# Fitting a helical minibinder to translation initiation factor 2

A binder for this site must cover a chemically uneven helical surface, where small alanine and glycine residues lie among larger hydrophobic side chains, polar groups and charges of both signs. Covering the oily patches risks burying a polar group without a partner, or bringing like charges together.

The target was translation initiation factor 2 from an unclassified Sporosarcina, possibly just one domain of it. All structures and effects described here came from computational prediction, not from measurement.

Target sequence: MNNEDNKQEEKKMESAEIYAAKLSFIGSALSTLGDGLQTLAAAIALQELIHAENDSQTSDQASQLEQMQIQLDYLTKKIKNMERTNYGQF

Starting binder: SSKEEKERLASLLEAQEREFEKFRALLEEYKKEEEEDEEDEEFEELMETLPQLVEENKKFYEKLKKLLEQ

Computed backbone of the complex, before any changes:
């Protein structure tokens, strides 16, 4: 029950709080992108019902889907790198 | 039906706006309470890139709102 034990516990708790905050920030971005895929799917379904012949709108939606796949791949790789190098000890 | 799909899209767009606001609040809270962490280069890169990714998606959803108005 000396000061060194209290400092070590306080430092360990502070690191866990920082990790949780970083995870919450990344999780919010991931949720936004994931919900975006659902929104895009709804837009594609609507386009099929109204304007099956409108190639310009279909091309825009296909391009956005490709971009979101690239963004999700990027996030996945970054999360894996963070787990391997900094947070895999939990 | 077309009406059901328009209602689904409108509902999803409202949820997306709440997600954008939640992300912005978390970003502002983190920037206010946490200074730069020079030891965590991976996260500092994400601090630069994630807001850009979210903004790009927000612009796309604004285009979807215009499509819904047609």
């Amino acid at each position: 029950m000396n000061n060194e034990d209290n400092k070590q516990e306080e430092k360990k708790m502070e690191s866990a709080e920082i990790y949780a905050a970083k995870l919450s920030f990344i999780g919010s971005a991931l949720s936004t992108l994931g919900d975006g895929l659902q929104t895009l799917a709804a837009a594609i379904a609507l386009q099929e019902l109204i304007h099956a012949e409108n190639d310009s709108q279909t091309s825009d939606q296909a391009s956005q889907l490709e971009q979101m796949q690239i963004q999700l791949d990027y996030l996945t790789k970054k999360i894996k790198n963070m787990e391997r190098t900094n947070y895999g000890q939990f | 039906s077309s009406k059901e799909e328009k209602e689904r899209l409108a509902s999803l767009l409202e949820a997306q706006e709440r997600e954008f606001e939640k992300f912005r609040a978390l970003l502002e809270e983190y920037k206010k309470e946490e200074e730069e962490d020079e030891e965590d280069e991976e996260f500092e890169e994400l601090m630069e890139t994630l807001p850009q990714l979210v903004e790009e998606n927000k612009k796309f959803y604004e285009k979807l709102k215009k499509l819904l108005e047609q």

The 70-residue binder had two helices joined by an acidic loop. Each mutant was made from, and compared with, the best design so far.

## Leucine 64 to phenylalanine

Changing leucine 64 to phenylalanine was predicted to weaken binding. Leu64, late in the binder's second helix, had rested against target Ala43. The mutant could not be placed reliably, but a rigid ring may have been too bulky there.

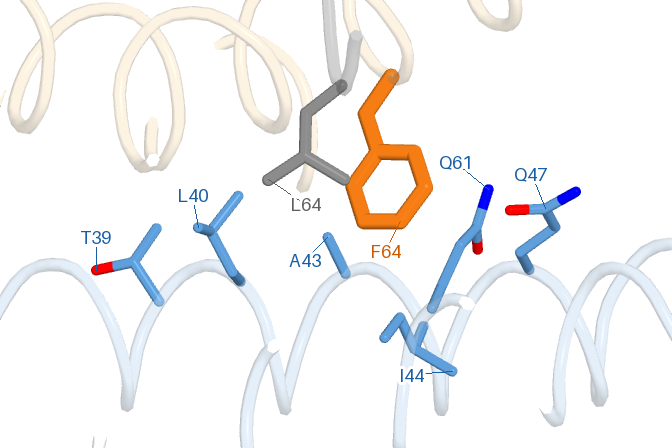
Leucine 64 to phenylalanine near target Thr39, Leu40 and Ala43, with the old side chain gray, the new one orange and target residues blue. Dashes in these pictures mark polar contacts in a single prediction; a bond that most other predictions lack is treated as absent in the text.

## Leucine 50 to proline

With leucine 50 changed to proline, computed binding went down. This second-helix leucine had filled a hydrophobic patch of target Phe25, Ile26, Ala29 and Leu75. No dependable complex emerged; proline probably both reduced that coverage and disturbed the helix.

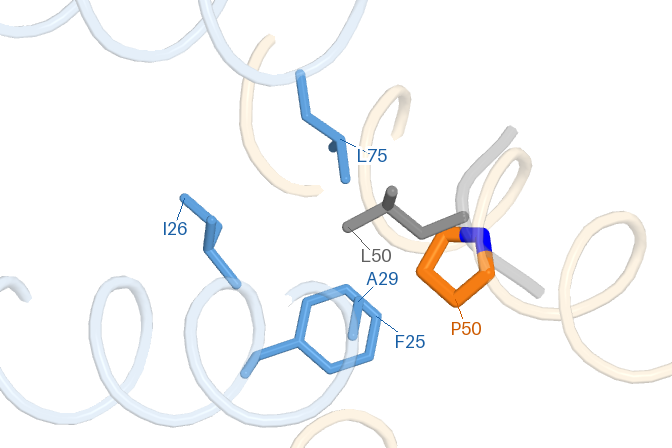
Leucine 50 to proline, overlaid on the earlier pose beside target Phe25, Ile26, Ala29 and Leu75.

## Glutamate 42 to histidine

Predicted affinity decreased on changing glutamate 42 to histidine. Early in the second helix, the glutamate had formed a salt bridge with target Lys78. The mutant's position was uncertain, but histidine has no negative charge to offer that lysine.

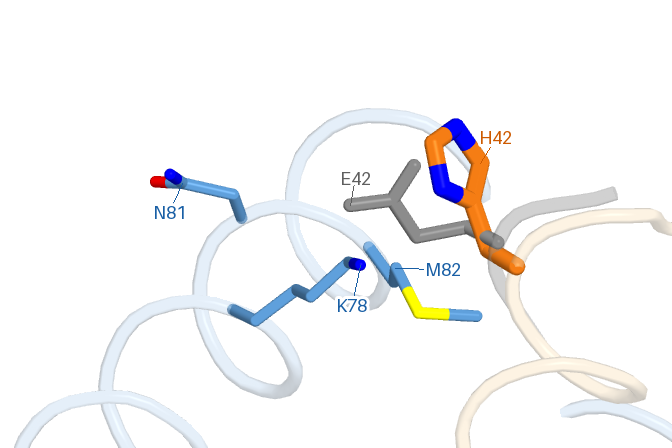
Glutamate 42 to histidine near target Lys78, Asn81 and Met82.

## Leucine 12 to phenylalanine

Leucine 12 to phenylalanine was predicted to impair binding. The first-helix leucine had lain against target Gln38 and Thr39. The mutant's placement was unresolved, so a poor fit of the larger ring is only a guess.

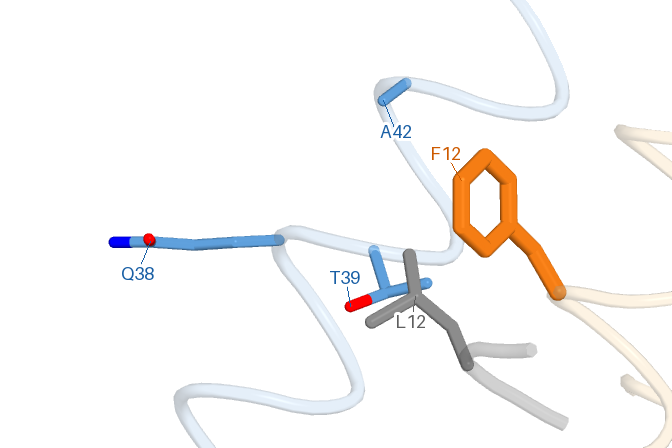
Leucine 12 to phenylalanine beside target Gln38, Thr39 and Ala42.

## Glutamate 19 to aspartate

Changing glutamate 19 to aspartate improved predicted binding. In the first helix, the glutamate had sat close to the like charge of target Asp35. Aspartate remained near that charge but also nestled against target Thr32 and Asp35, suggesting that the shorter chain fitted better. Elsewhere, binder Leu53 reached target Leu33, while binder Tyr30 left target Ala21. This became the best design so far.

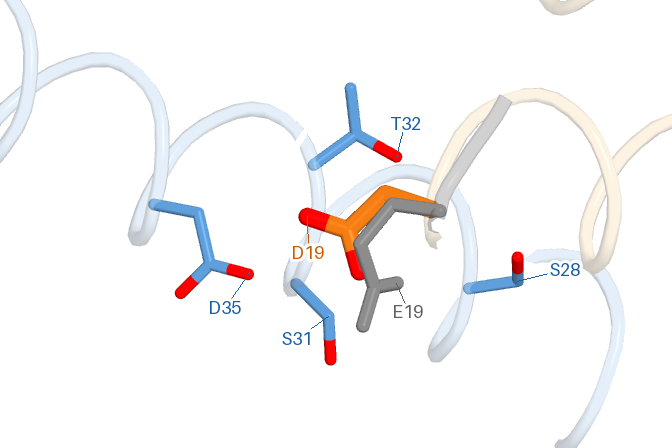
Glutamate 19 to aspartate beside target Thr32 and Asp35.

## Glutamate 42 to tyrosine

Computed binding fell sharply with glutamate 42 changed to tyrosine. The glutamate had paired with target Lys78 and now also touched target Asn81. Like histidine, tyrosine left the complex poorly defined, consistent with a need for negative charge here.

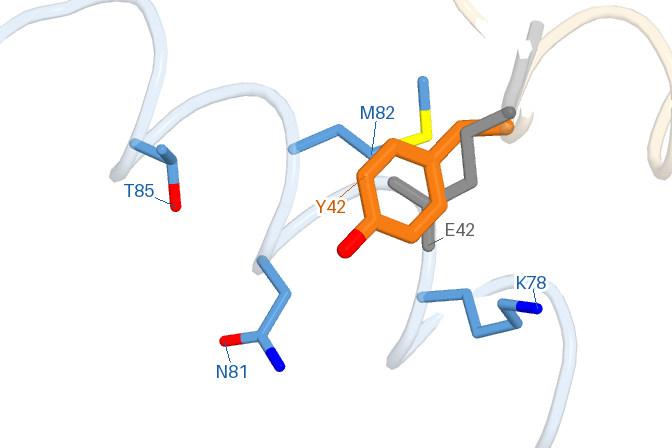
Glutamate 42 to tyrosine near target Lys78, Asn81 and Met82.

## Asparagine 57 to proline

Asparagine 57 to proline was predicted to weaken binding greatly. The asparagine had hydrogen-bonded to target Gln64 and Gln71. The model found no trustworthy arrangement, perhaps because proline cannot replace those bonds and tends to kink a helix.

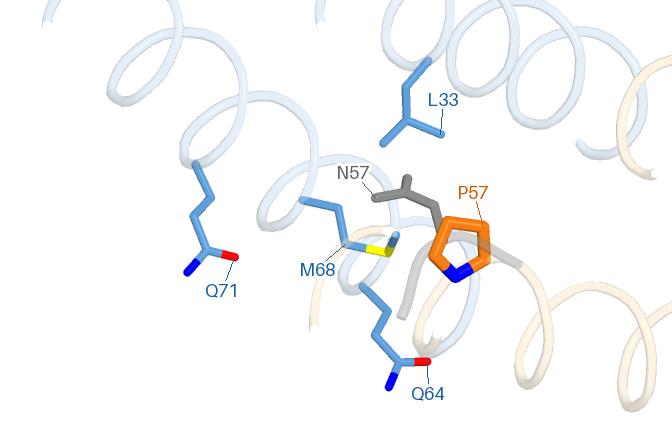
Asparagine 57 to proline near target Gln64, Met68 and Gln71.

## Aspartate 37 to glutamate and leucine 53 to aspartate

Together, aspartate 37 to glutamate and leucine 53 to aspartate greatly reduced predicted binding. Binder Asp37, in the loop, had formed a salt bridge with target Lys22, and binder Leu53 had touched target Leu33, Gln71 and Leu75. The mutant's docking was uncertain. Putting a charge among leucines seemed the harsher change, but neither substitution was tested alone.

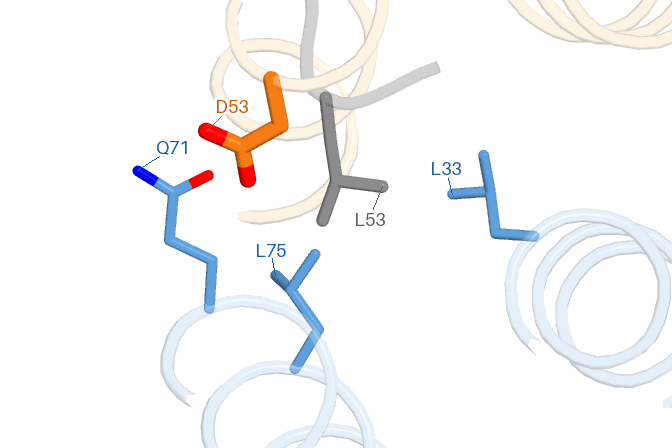
Leucine 53 to aspartate beside target Leu33, Gln71 and Leu75.

## Leucine 27 to lysine

Predicted affinity increased substantially with leucine 27 changed to lysine. Both side chains lay against target Phe25, which lysine can do with its long hydrocarbon stem. Binder Leu9, Gln16 and Leu64 gained contact with target Thr39, while contacts with target Thr32, Ala43 and Leu75 were lost. These shifts did not clearly explain so large a gain. The substitution was carried forward.

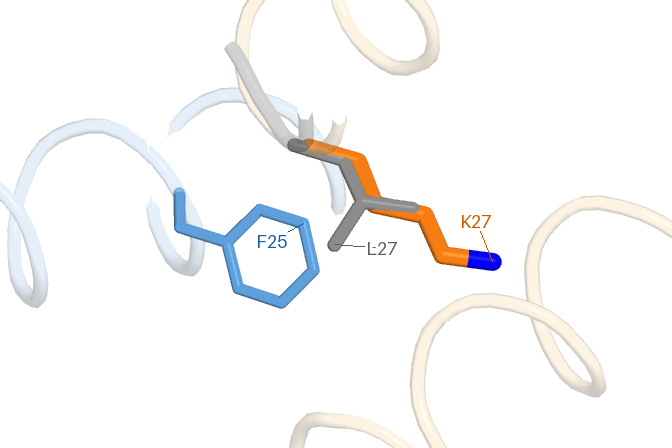
Leucine 27 to lysine beside target Phe25.

## Aspartate 19 to glutamate

Returning aspartate 19 to glutamate made computed binding drop steeply. The longer chain stayed against target Asp35 but no longer touched target Thr32, and binder Gln16 lost its packing against target Thr39. With charge unchanged, this again pointed to side-chain length.

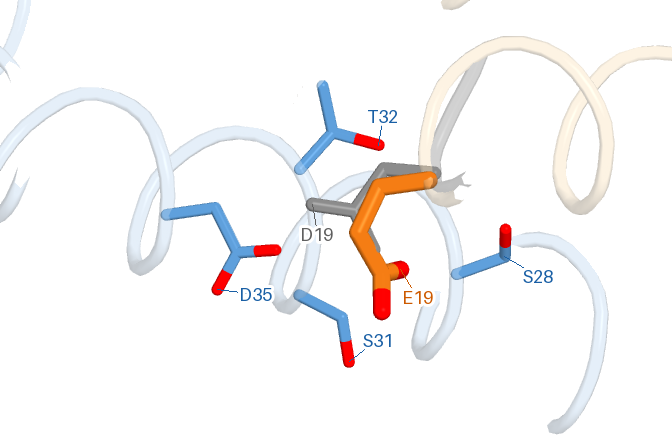
Aspartate 19 to glutamate beside target Thr32 and Asp35.

## Serine 2 to phenylalanine and leucine 50 to proline

Combining serine 2 to phenylalanine with leucine 50 to proline was predicted to impair binding severely. Binder Ser2 had touched target Leu49, and binder Leu50 had covered target Phe25, Ile26 and Ala29. No reliable complex was obtained. The proline had already been unfavorable alone, but the phenylalanine's share was unknown.

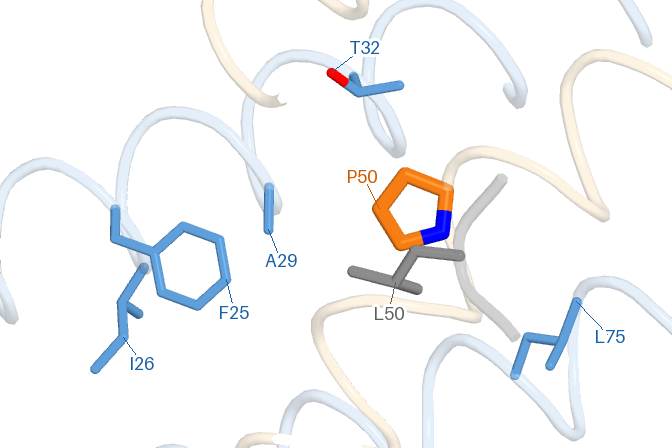
Leucine 50 to proline near target Phe25, Ile26 and Ala29.

## Glutamine 16 to leucine and leucine 26 to lysine

Glutamine 16 to leucine, paired with leucine 26 to lysine, was predicted to strengthen binding. Binder Leu16 gave up the glutamine's hydrogen bond to target Thr39, kept touching target Asp35 and Thr39, and added target Gly36, whose lack of a side chain allows close approach. Binder Leu26 had touched only target Ser24; lysine hydrogen-bonded to that serine and also lay along target Phe25 and Ser28.

Binder Tyr30 gained contact with target Lys22 and Phe25, although the loop's Asp37 and Asp40 lost their salt bridges to that lysine. Either substitution could have supplied the benefit, and both were kept.

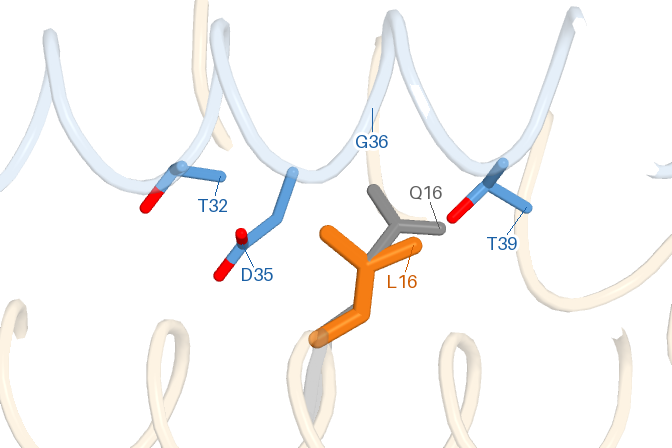
Glutamine 16 to leucine beside target Asp35, Gly36 and Thr39.

## Serine 2 to alanine and glutamate 45 to phenylalanine

Predicted affinity decreased sharply with serine 2 changed to alanine and glutamate 45 to phenylalanine. Binder Ser2 had only grazed target Leu46, Leu49 and Ile50, whereas binder Glu45 had a hydrogen bond to target Tyr74 and a salt bridge to target Lys78. The mutant could not be positioned with certainty. Phenylalanine can make neither bond, though the alanine may also have mattered.

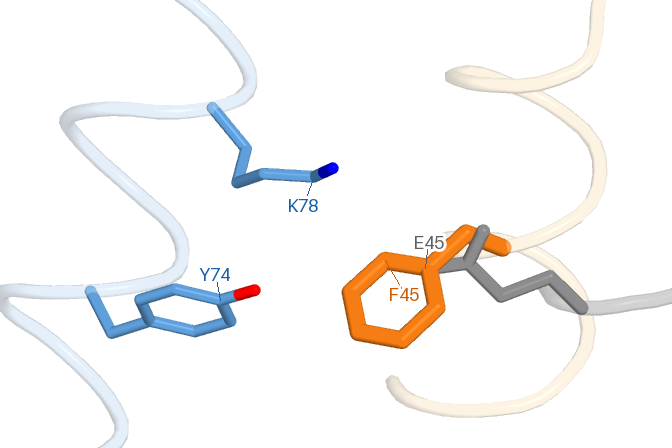
Glutamate 45 to phenylalanine beside target Tyr74 and Lys78.

## Serine 2 to isoleucine and leucine 53 to glutamine

Serine 2 to isoleucine with leucine 53 to glutamine greatly lowered computed binding. The serine had made only glancing contacts, while the leucine had leaned on target Gln71 and Leu75. A polar amide might suit that leucine neighbor poorly, but the ill-defined complex left the cause open.

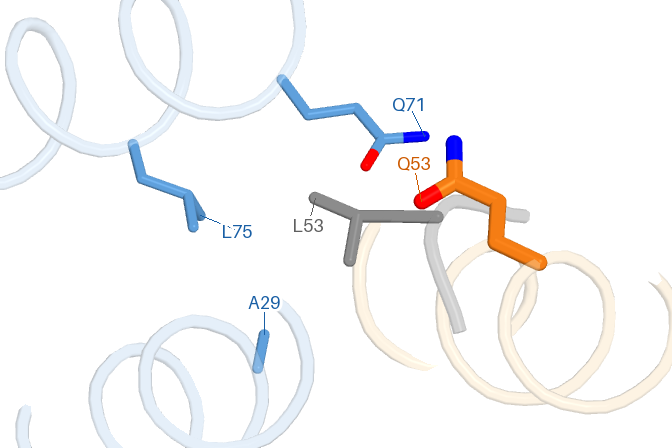
Leucine 53 to glutamine, overlaid on the earlier pose near target Ala29, Gln71 and Leu75.

## Glutamate 33 to leucine

Predicted binding was reduced by changing glutamate 33 to leucine. Late in the first helix, the glutamate had touched target Ala21 and sat near the like charge of target Glu17. Leucine removed that repulsion and touched Glu17, but left Ala21. Binder Phe23 lost a backbone hydrogen bond to target Ser28, and binder Tyr30 left target Phe25. Those losses may have outweighed new contacts from binder Asp40 and Phe43.

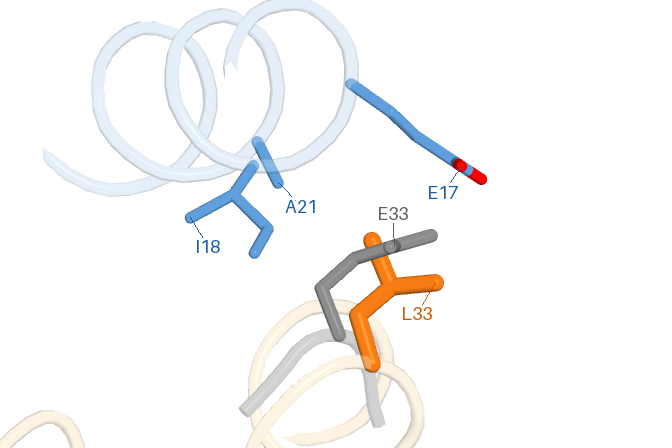
Glutamate 33 to leucine near target Glu17, Ile18 and Ala21.

## Serine 2 to isoleucine

Alone, serine 2 to isoleucine was predicted to weaken binding drastically, and the complex was again unresolved. The serine's faint contacts with target Leu46, Leu49 and Ile50 did not explain this; it may have helped cap the binder's first helix. Because this substitution sufficed for a large loss, the earlier double mutant could not show whether glutamine was tolerated at binder position 53.

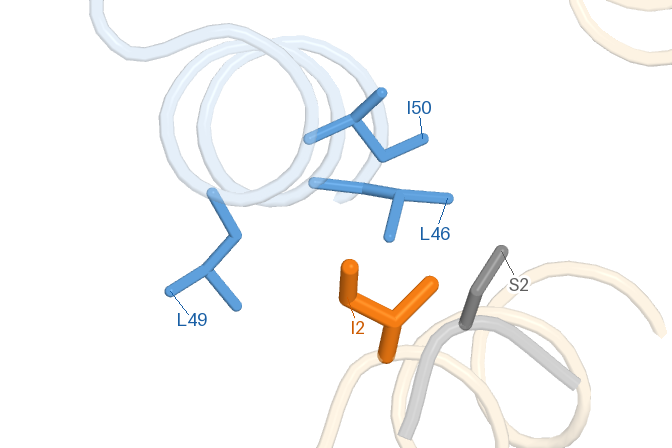
Serine 2 to isoleucine near target Leu46, Leu49 and Ile50.

## Tyrosine 30 to valine

Computed binding went down markedly with tyrosine 30 changed to valine. The first-helix ring had spanned target Ala21, Lys22 and Phe25; valine reached only Ala21 and Phe25. Binder Glu42 also lost its salt bridge to target Lys22, and binder Glu33 left target Ala21. The loop aspartates regained their bridges to that lysine, but apparently could not make up for the missing ring.

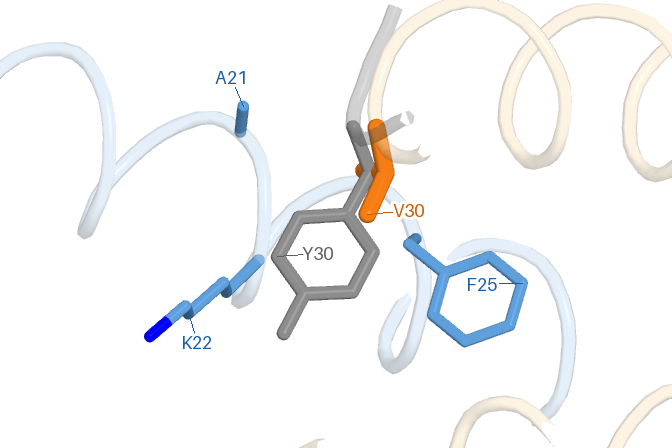
Tyrosine 30 to valine beside target Ala21, Lys22 and Phe25.

## What this target wants from a binder

The best design overall carried glutamine 16 to leucine, glutamate 19 to aspartate, leucine 26 to lysine and leucine 27 to lysine. Its interface was modelled with confidence, and its predicted binding was far stronger than at the start.

Final binder: SSKEEKERLASLLEALERDFEKFRAKKEEYKKEEEEDEEDEEFEELMETLPQLVEENKKFYEKLKKLLEQ

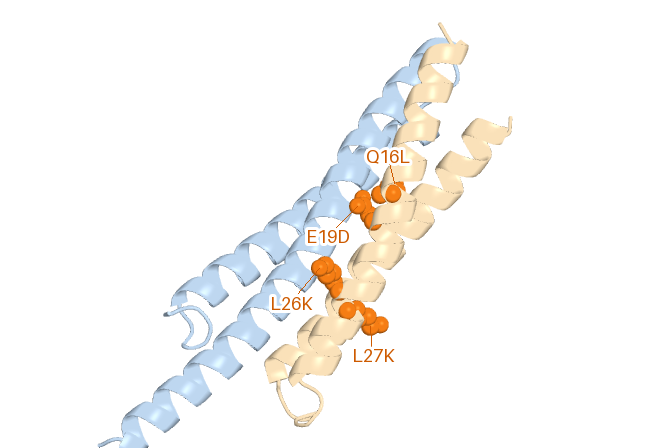
The final complex, with the target pale blue, the binder pale orange and the substituted side chains as orange spheres.

The predictions favored hydrophobic coverage of two regions. Binder Phe23, Tyr30, Met47 and Leu50 gathered around target Phe25, joined by the lysines at 26 and 27. Binder Leu12, Leu13, Leu16, Phe60 and Leu64 surrounded target Thr39. Where size was tested, the preferred binder residues were leucine over phenylalanine at 12 and 64, tyrosine over valine at 30, and aspartate over glutamate at 19.

Among polar contacts, the predictions favored an acid at binder position 42 facing target Lys22 and Lys78, and a hydrogen-bonding side chain at 57 facing target Gln71. Binder Glu45 and Leu53 also looked worth keeping, though they were changed only in double mutants. The modelled results argued against proline within the second helix, against replacing binder Ser2 with isoleucine, and against assuming that removing a like-charge pair, as at binder Glu33, must help.